Successive edits to a minibinder against a Bosea DUF305 protein

The target is a DUF305 domain-containing protein from Bosea.

Target sequence: MAFSLGTILTRITDGPVLAQHHGHAAPHAHGPKGGAAPPPATVQGPTAGPAPASATPPAPAGYDVFIRDMHVGMEKMMQDMHADPPSGDPDIDFLVMMVPHHWGAVEMARLVLRHGRDPLVREIAQTILAGQQTEMQGMRGRLDALRRGTDDYPSLSGNRGP

Starting binder sequence: PLFSNEGLSPEERKEFVAYVKLRLFHSEQALAKFLAKRAANGDGDEDNLINIEALQKYIRPMREFLAQA

Here is the predicted structure of the unmutated complex.
Amino acid sequence: MAFSLGTILTRITDGPVLAQHHGHAAPHAHGPKGGAAPPPATVQGPTAGPAPASATPPAPAGYDVFIRDMHVGMEKMMQDMHADPPSGDPDIDFLVMMVPHHWGAVEMARLVLRHGRDPLVREIAQTILAGQQTEMQGMRGRLDALRRGTDDYPSLSGNRGP
Amino acid sequence: PLFSNEGLSPEERKEFVAYVKLRLFHSEQALAKFLAKRAANGDGDEDNLINIEALQKYIRPMREFLAQA
Repeated sequence: MAFSLGTILTRITDGPVLAQHHGHAAPHAHGPKGGAAPPPATVQGPTAGPAPASATPPAPAGYDVFIRDMHVGMEKMMQDMHADPPSGDPDIDFLVMMVPHHWGAVEMARLVLRHGRDPLVREIAQTILAGQQTEMQGMRGRLDALRRGTDDYPSLSGNRGP
Repeated sequence: PLFSNEGLSPEERKEFVAYVKLRLFHSEQALAKFLAKRAANGDGDEDNLINIEALQKYIRPMREFLAQA
């Protein structure tokens, strides 16, 4: 069953995360706590003093795995976003790029749920993970319908019109 | 609650209910995929279990909202 959605999109409150965005974040680091800039020097550069990571304290166990997997996921996300040449259809091209972009956010959220300890950060990550998995499912379904030239996948607004 | 009709006109309430139904449909499709993966491969995949838990927590309030709408 298809629903008409012409007037809903501007009136629906979608706040699944602490930030004011719906969670469709661009490739910029999103998040209210800052550090959204390019790769932070503070992460790779320990401050002065003894050799880093020679003993278990101060870094928690598993931190090296966490940060490596975060970077691996970002690299895969970027590769997948550029994997196909543009089709010339902006609806298709948006979906082709936005699915792997969402996957990148889901991967980061999953890693924080595996390695992080802060209850509020974990709650944010759970919301990001589930919301963006949900959106990926709908985007994949709509992408398939557009590629077939059909309008047989559920949407709130109907097809893309005449 | 995350999903509430408060402050909405009757027309807006109808459209919001339709929005929540569609979002529930997609989230249940995603959950079904990960549940099928668990059924095939067992509980040893921690990443798959994390996906399932997050989606179940996400789905519950949508189902509660729709049951009362």

All structures and binding effects described here are predicted by computation, and none has been measured.

The first design combines S27→I and Q29→L in binder helix 1 with I50→M in helix 2, and is predicted to impair binding severely. Originally, S27 rests on target T134, Q29 touches target Q137 and hydrogen-bonds to Y153, and I50 lies against target R110 and L113. The edited binder cannot be placed reliably, and no single edit can be blamed. The starting design remains the incumbent, meaning the best so far.

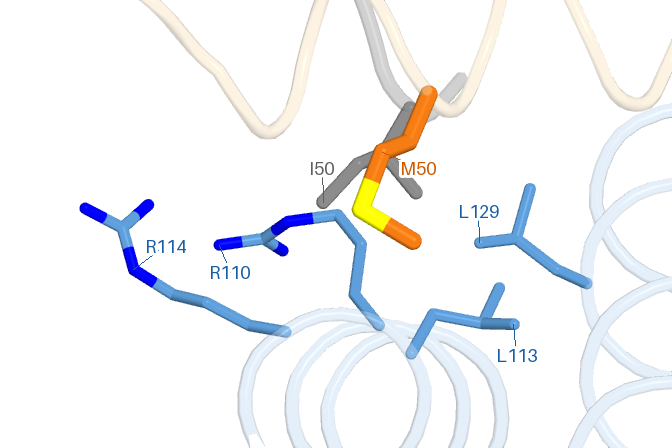
I50→M overlaid on the earlier pose near target R110, L113, R114 and L129, with the old side chain gray, the new one orange and target residues blue. The close-ups each come from a single predicted structure, whose polar contacts are dashed; only those that persist from model to model count as bonds in the text.

F25→M, in helix 1, leaves predicted binding about the same. The phenylalanine only grazes target Y153 and P154, while the flexible methionine settles against P154. This exchange of hydrophobic groups appears to add little and is not kept.

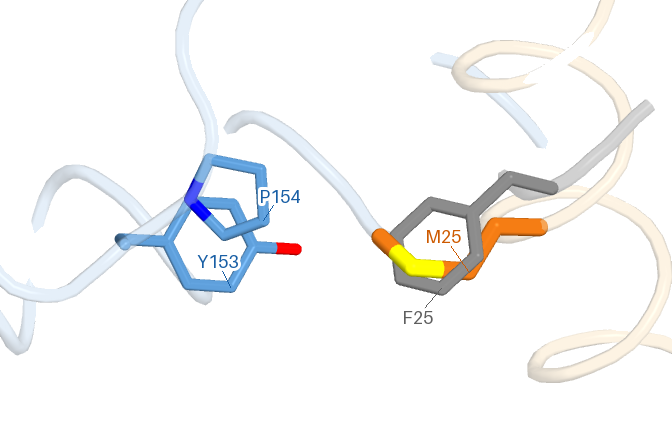
F25→M beside target Y153 and P154.

With L55→V in helix 2, the modelled interface deteriorates. Leucine contacts target A130, whereas the valine design has no dependable pose. A shorter, β-branched side chain may fill this space less well and is generally less suited to a helix. L55 stays.

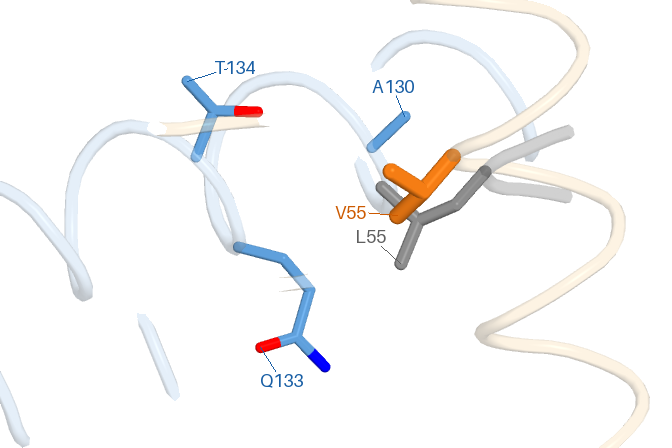
L55→V near target A130, Q133 and T134.

F16→L, in helix 1, is computed to be roughly neutral. The aromatic ring lies against target I12, and leucine keeps no lasting target contact, which suggests that this interaction contributes little. The incumbent is unchanged.

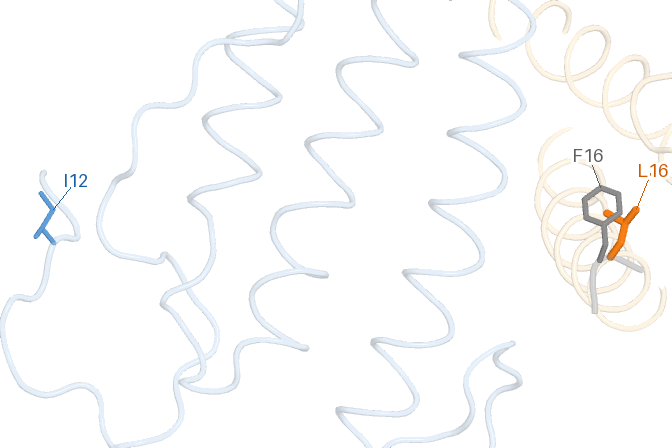
F16→L with target I12.

A30→L, also in helix 1, makes little difference to predicted binding. Leucine presses against target Q133 and Q137, which alanine scarcely reaches, and binder N51 gains a hydrogen bond to Q133. However, binder H26 loses contact with target T134, as does binder Q29 with target Q137. The gains and losses may cancel, and alanine is retained.

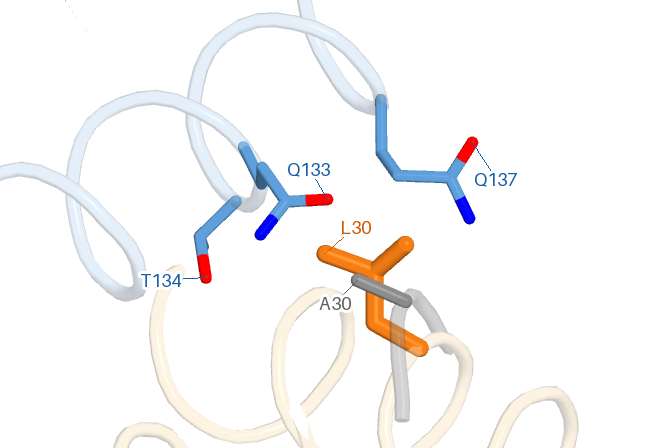
A30→L facing target Q133, T134 and Q137.

At the same position, A30→E is predicted to diminish binding. Alanine's light touch on target Q133 and Q137 gives way to a complex too uncertain to interpret. Since leucine is tolerated, the cost of partly burying a charge is a likelier cause than size. The edit is dropped.

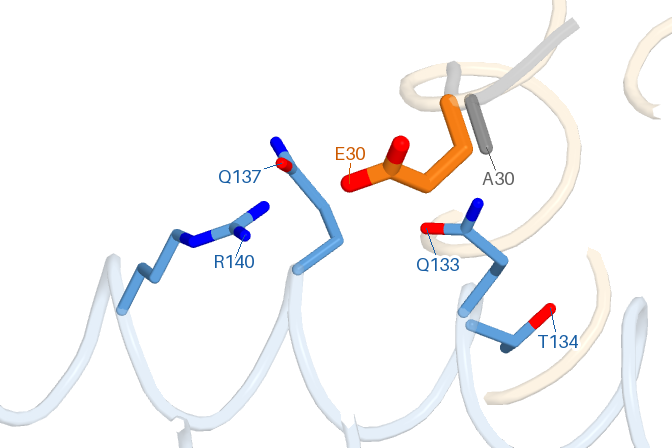
A30→E near target Q133, T134, Q137 and R140.

F16→R, in helix 1, is predicted to improve binding. The phenylalanine's contact with target I12 disappears and arginine finds no stable partner, so the contacts do not explain the gain. A polar side chain may simply suit this peripheral position. This design becomes the incumbent.

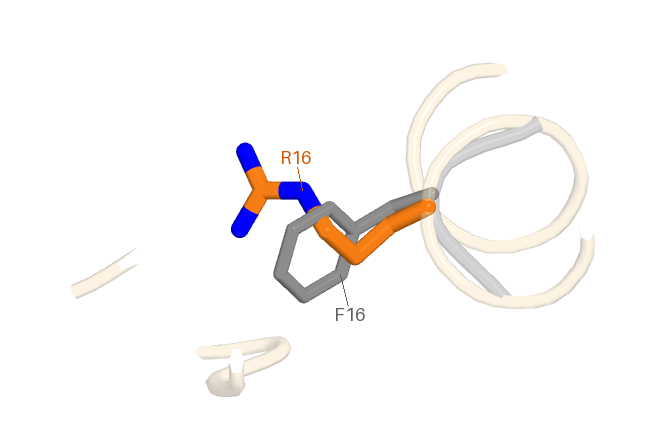
F16→R with the old binder overlaid on the new pose and no target residue close enough to draw.

The modelled interface improves with N51→T in helix 2. Both side chains only brush target R110, L129 and Q133, and binder Q29 loses its hydrogen bond to target Y153. Nothing in these contacts accounts for the benefit, although that bond appears dispensable. T51 joins R16 in the incumbent.

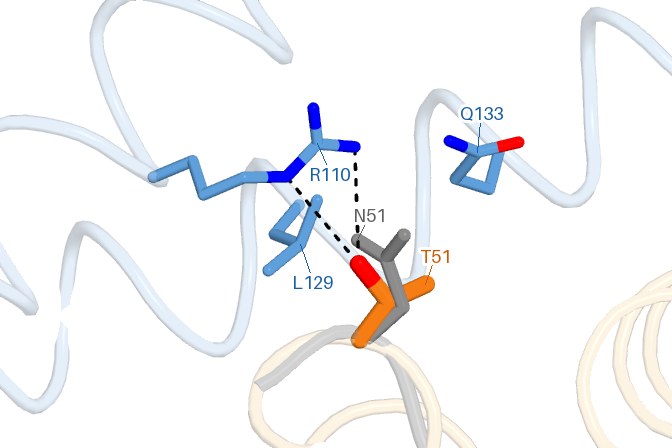
N51→T among target R110, L129 and Q133.

Together, R16→I and Q29→H in helix 1 and D47→L in helix 2 are computed to be highly unfavorable. In the incumbent, R16 has no stable partner, Q29 touches target Q137, and D47 lies against target R110 while forming a salt bridge with R114. No reliable pose emerges after the edits. Removing a carboxylate beside these arginines is a plausible cost, but its effect is not isolated. All three edits are discarded.

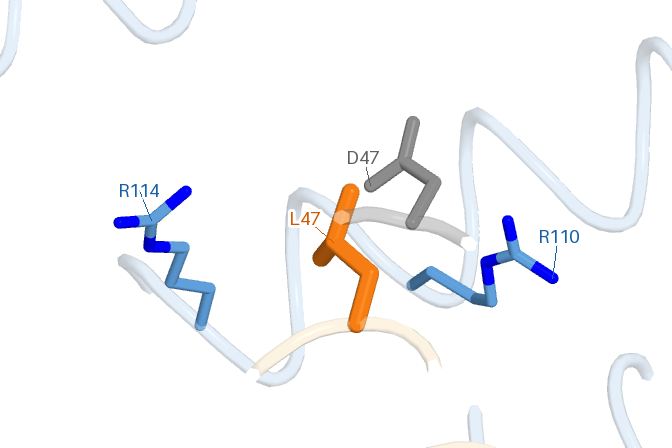
D47→L beside target R110 and R114.

Combining L2→I in the N-terminal loop, R23→Q in helix 1 and L55→V in helix 2 is predicted to diminish binding sharply. The pose shifts, and position 2 loses its contact with target F3. Neutral Q23 touches target T134 in place of arginine's salt bridge to E135, while V55 still meets target A130. The lost charge pair may matter, but L55→V was already unfavorable alone. The incumbent stands.

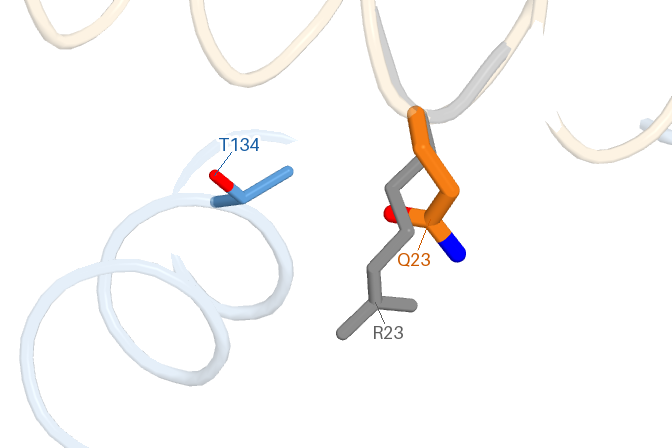
R23→Q near target T134, with the old binder overlaid on the new pose.

With S27→Q in helix 1, the modelled interface deteriorates greatly. Glutamine keeps serine's contact with target T134 and adds a hydrogen bond to it, but the binder moves. Binder R23 loses its salt bridge to target E135, binder H26 leaves T134, and binder D47 approaches the similarly charged target E107. A new hydrogen bond from binder Y58 to target T127 does not compensate. The longer side chain probably needs more room than this site offers, and S27 stays.

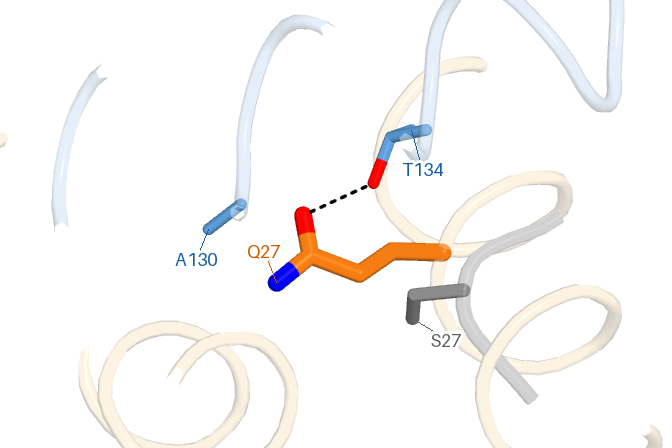
S27→Q beside target A130 and T134.

Y19→E, in helix 1, has no appreciable effect on predicted binding. Tyrosine rests on target L156, whereas glutamate meets target I8 in a shifted pose that lacks the salt bridge between binder R23 and target E135. Neither the ring nor that bridge seems indispensable here. The incumbent is retained.

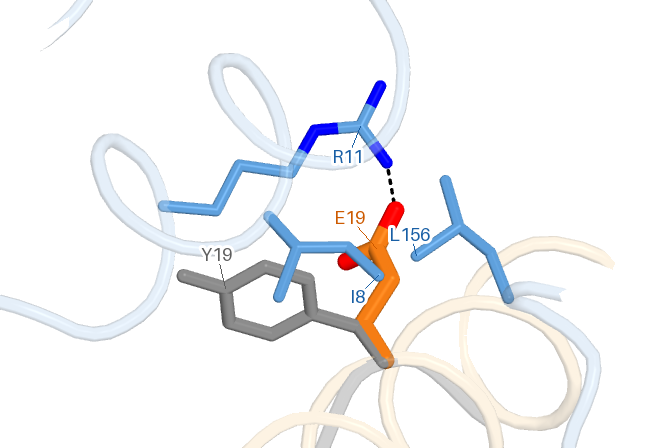
Y19→E with target I8, R11 and L156, the old binder overlaid on the new pose.

R16→Y, in helix 1, leaves predicted binding essentially level. Unlike arginine, tyrosine finds a partner in target R11, which also touches binder L8 and forms backbone hydrogen bonds with binder S4 and E6. These additions bring no net benefit, though the tie suggests that position 16 does not require a positive charge. R16 is kept.

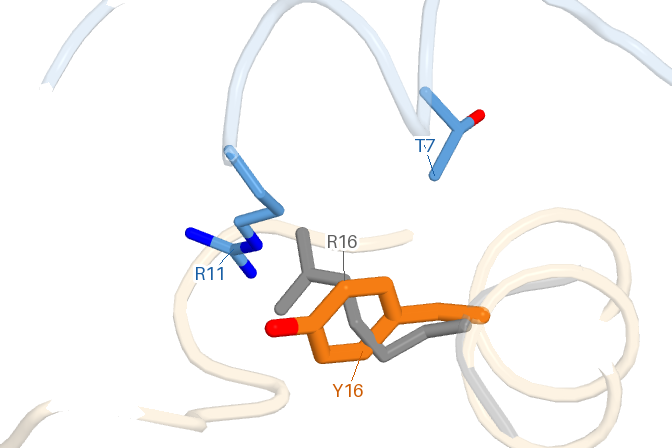
R16→Y near target T7 and R11, with the old binder overlaid on the new pose.

S27→T, in helix 1, is computed to be neutral. Threonine preserves the contact with target T134 and hydrogen-bonds to it, and binder Q29 regains its bond to target Y153. Glutamine also bonded to T134 yet fared far worse, so compactness seems more important here than hydrogen bonding. The incumbent keeps serine.

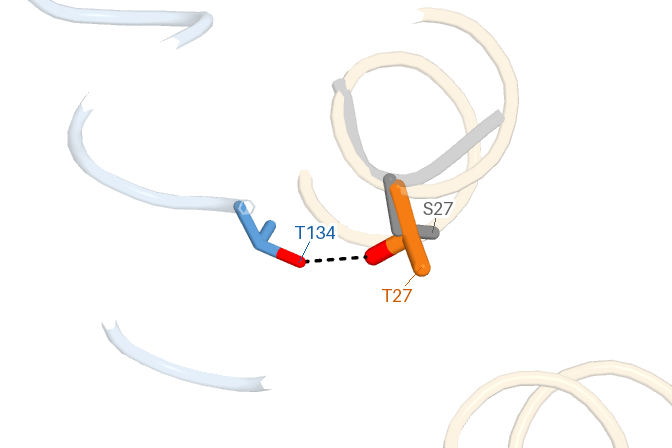
S27→T against target T134.

A design carrying F34→A in helix 1 with L55→I and Q68→E in helix 2 is predicted to impair binding. Alanine gives up the ring's contact with target Q133, isoleucine still meets target A130, and position 68 has no lasting contact in either form. The pose shifts, and binder S27 gains a hydrogen bond to target T134. Lost aromatic packing or β-branching at position 55 could be responsible, but the effects cannot be separated. None of the edits is retained.

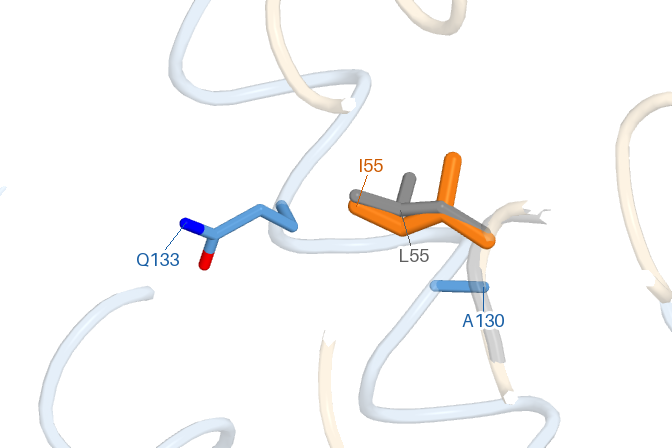
L55→I near target A130 and Q133, with the old binder overlaid on the new pose.

Predicted binding holds steady with F25→W in helix 1. The incumbent's phenylalanine contacts target P154, and the larger indole extends to Y153 as well, while binder L22 loses touch with target S155. The site appears to accept various hydrophobic groups without rewarding extra bulk. F25 remains.

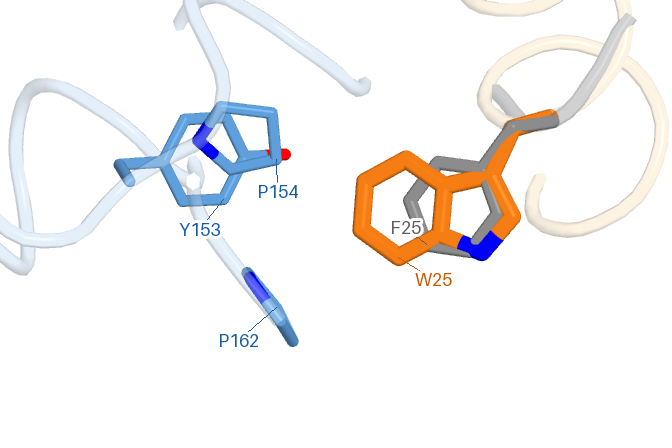
F25→W beside target Y153, P154 and P162, with the old binder overlaid on the new pose.

P61→D, in helix 2, is predicted to boost binding. Neither residue makes lasting contact with the target, but binder L2 now lies against target T127, and binder R23 hydrogen-bonds to the backbone of target G131. Proline lacks the amide hydrogen used in helical bonding, so replacing it may let the helix settle and help the interface indirectly. D61 enters the incumbent.

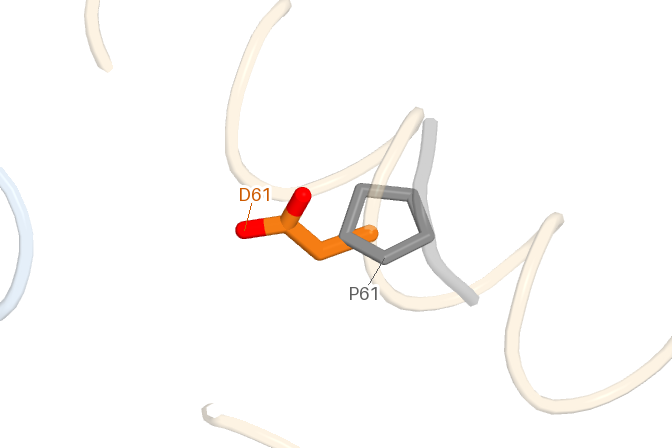
P61→D, with no target residue close enough to draw.

The combination of Y19→E and Q29→E in helix 1 with E46→W in helix 2 is computed to be favorable. Position 46 gives up its salt bridge to target R114, and tryptophan instead spreads across target P57, P58, L113 and R114. Proline rings, leucine and the long arginine side chain all offer surfaces suited to an indole. Position 19 releases target L156, while position 29 stays against target Q137.

As the pose shifts, binder K33 gains a hydrogen bond to target Q137, and binder D47 nears the acidic target E107. Binder R23 loses its bond to target G131, and binder H26 loses its contact with target T134 and its bond to Y153. The tryptophan is an appealing explanation, since Y19→E alone was neutral earlier, but it is never separated from Q29→E. All three edits pass into the incumbent.

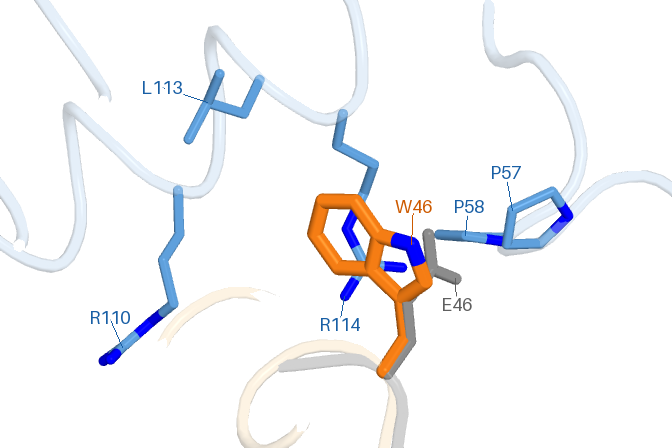
E46→W among target P57, P58, R110, L113 and R114, with the old binder overlaid on the new pose.

With L2→F in the N-terminal loop, E29→W in helix 1 and Y58→F in helix 2, the modelled interface deteriorates severely. Position 2 loses target T127, and W29 reaches target Y153 as well as Q137. F58 lacks tyrosine's hydroxyl but keeps its contacts with target A130, G131 and T134 and adds I8. In the shifted pose, binder H26 regains T134, while binder K33 approaches target R140, a potentially repulsive pairing. The cause cannot be assigned to one edit, and the incumbent stands.

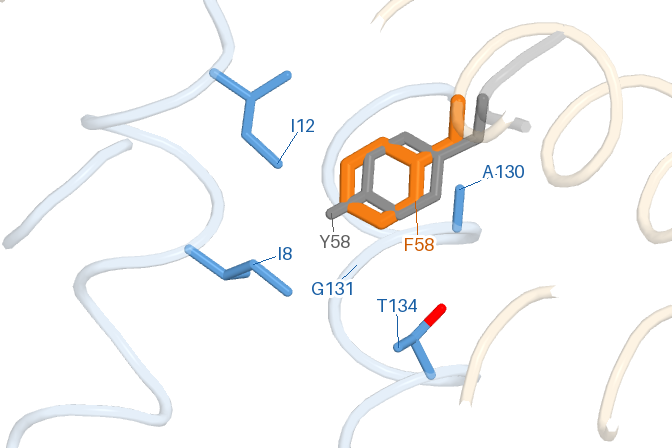
Y58→F near target I8, I12, A130, G131 and T134, with the old binder overlaid on the new pose.

The best design overall carries F16→R, Y19→E, Q29→E, E46→W, N51→T and P61→D. It is predicted to bind far better than the starting design, and its interface is modelled with confidence.

Final binder sequence: PLFSNEGLSPEERKERVAEVKLRLFHSEEALAKFLAKRAANGDGDWDNLITIEALQKYIRDMREFLAQA

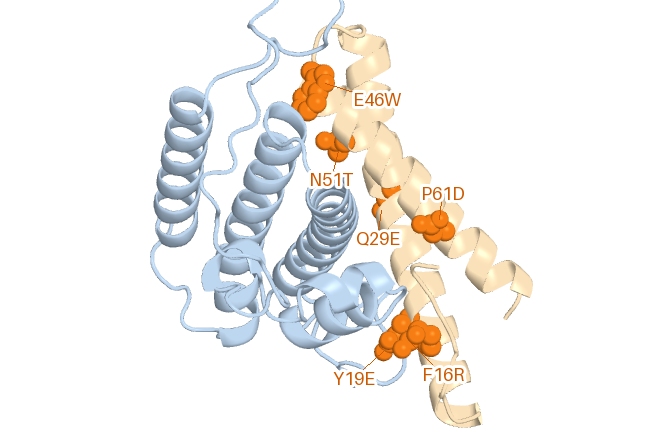
The final complex, with the target pale blue, the binder pale orange and side chains that differ from the start as orange spheres.

The predictions favor a binder that lays two helices against the target's helical surface from T127 to G138 and reaches the neighboring patches. In helix 1, hydrophobic L22 and F25 and aromatic H26 cover the target loop from Y153 to L156, and basic R23 pairs with target E135. A small serine or threonine at position 27 fits target T134. Polar E29 and K33 and uncharged A30 meet target Q137, while F34 covers target Q133.

In helix 2, the favored arrangement places aromatic W46 by target P57, P58 and L113, acidic D47 by target R114, and hydrophobic I50 and hydrogen-bonding T51 at target R110. Binder A54, L55 and Y58 supply packing from target L129 to T134. Away from direct contact, the models prefer arginine to phenylalanine at binder position 16 and aspartate to proline at 61. They disfavor glutamine at 27, glutamate at 30 and valine at 55. Removing R23, F34 or D47, or placing tryptophan at 29, also warrants caution, although that evidence comes only from combined edits.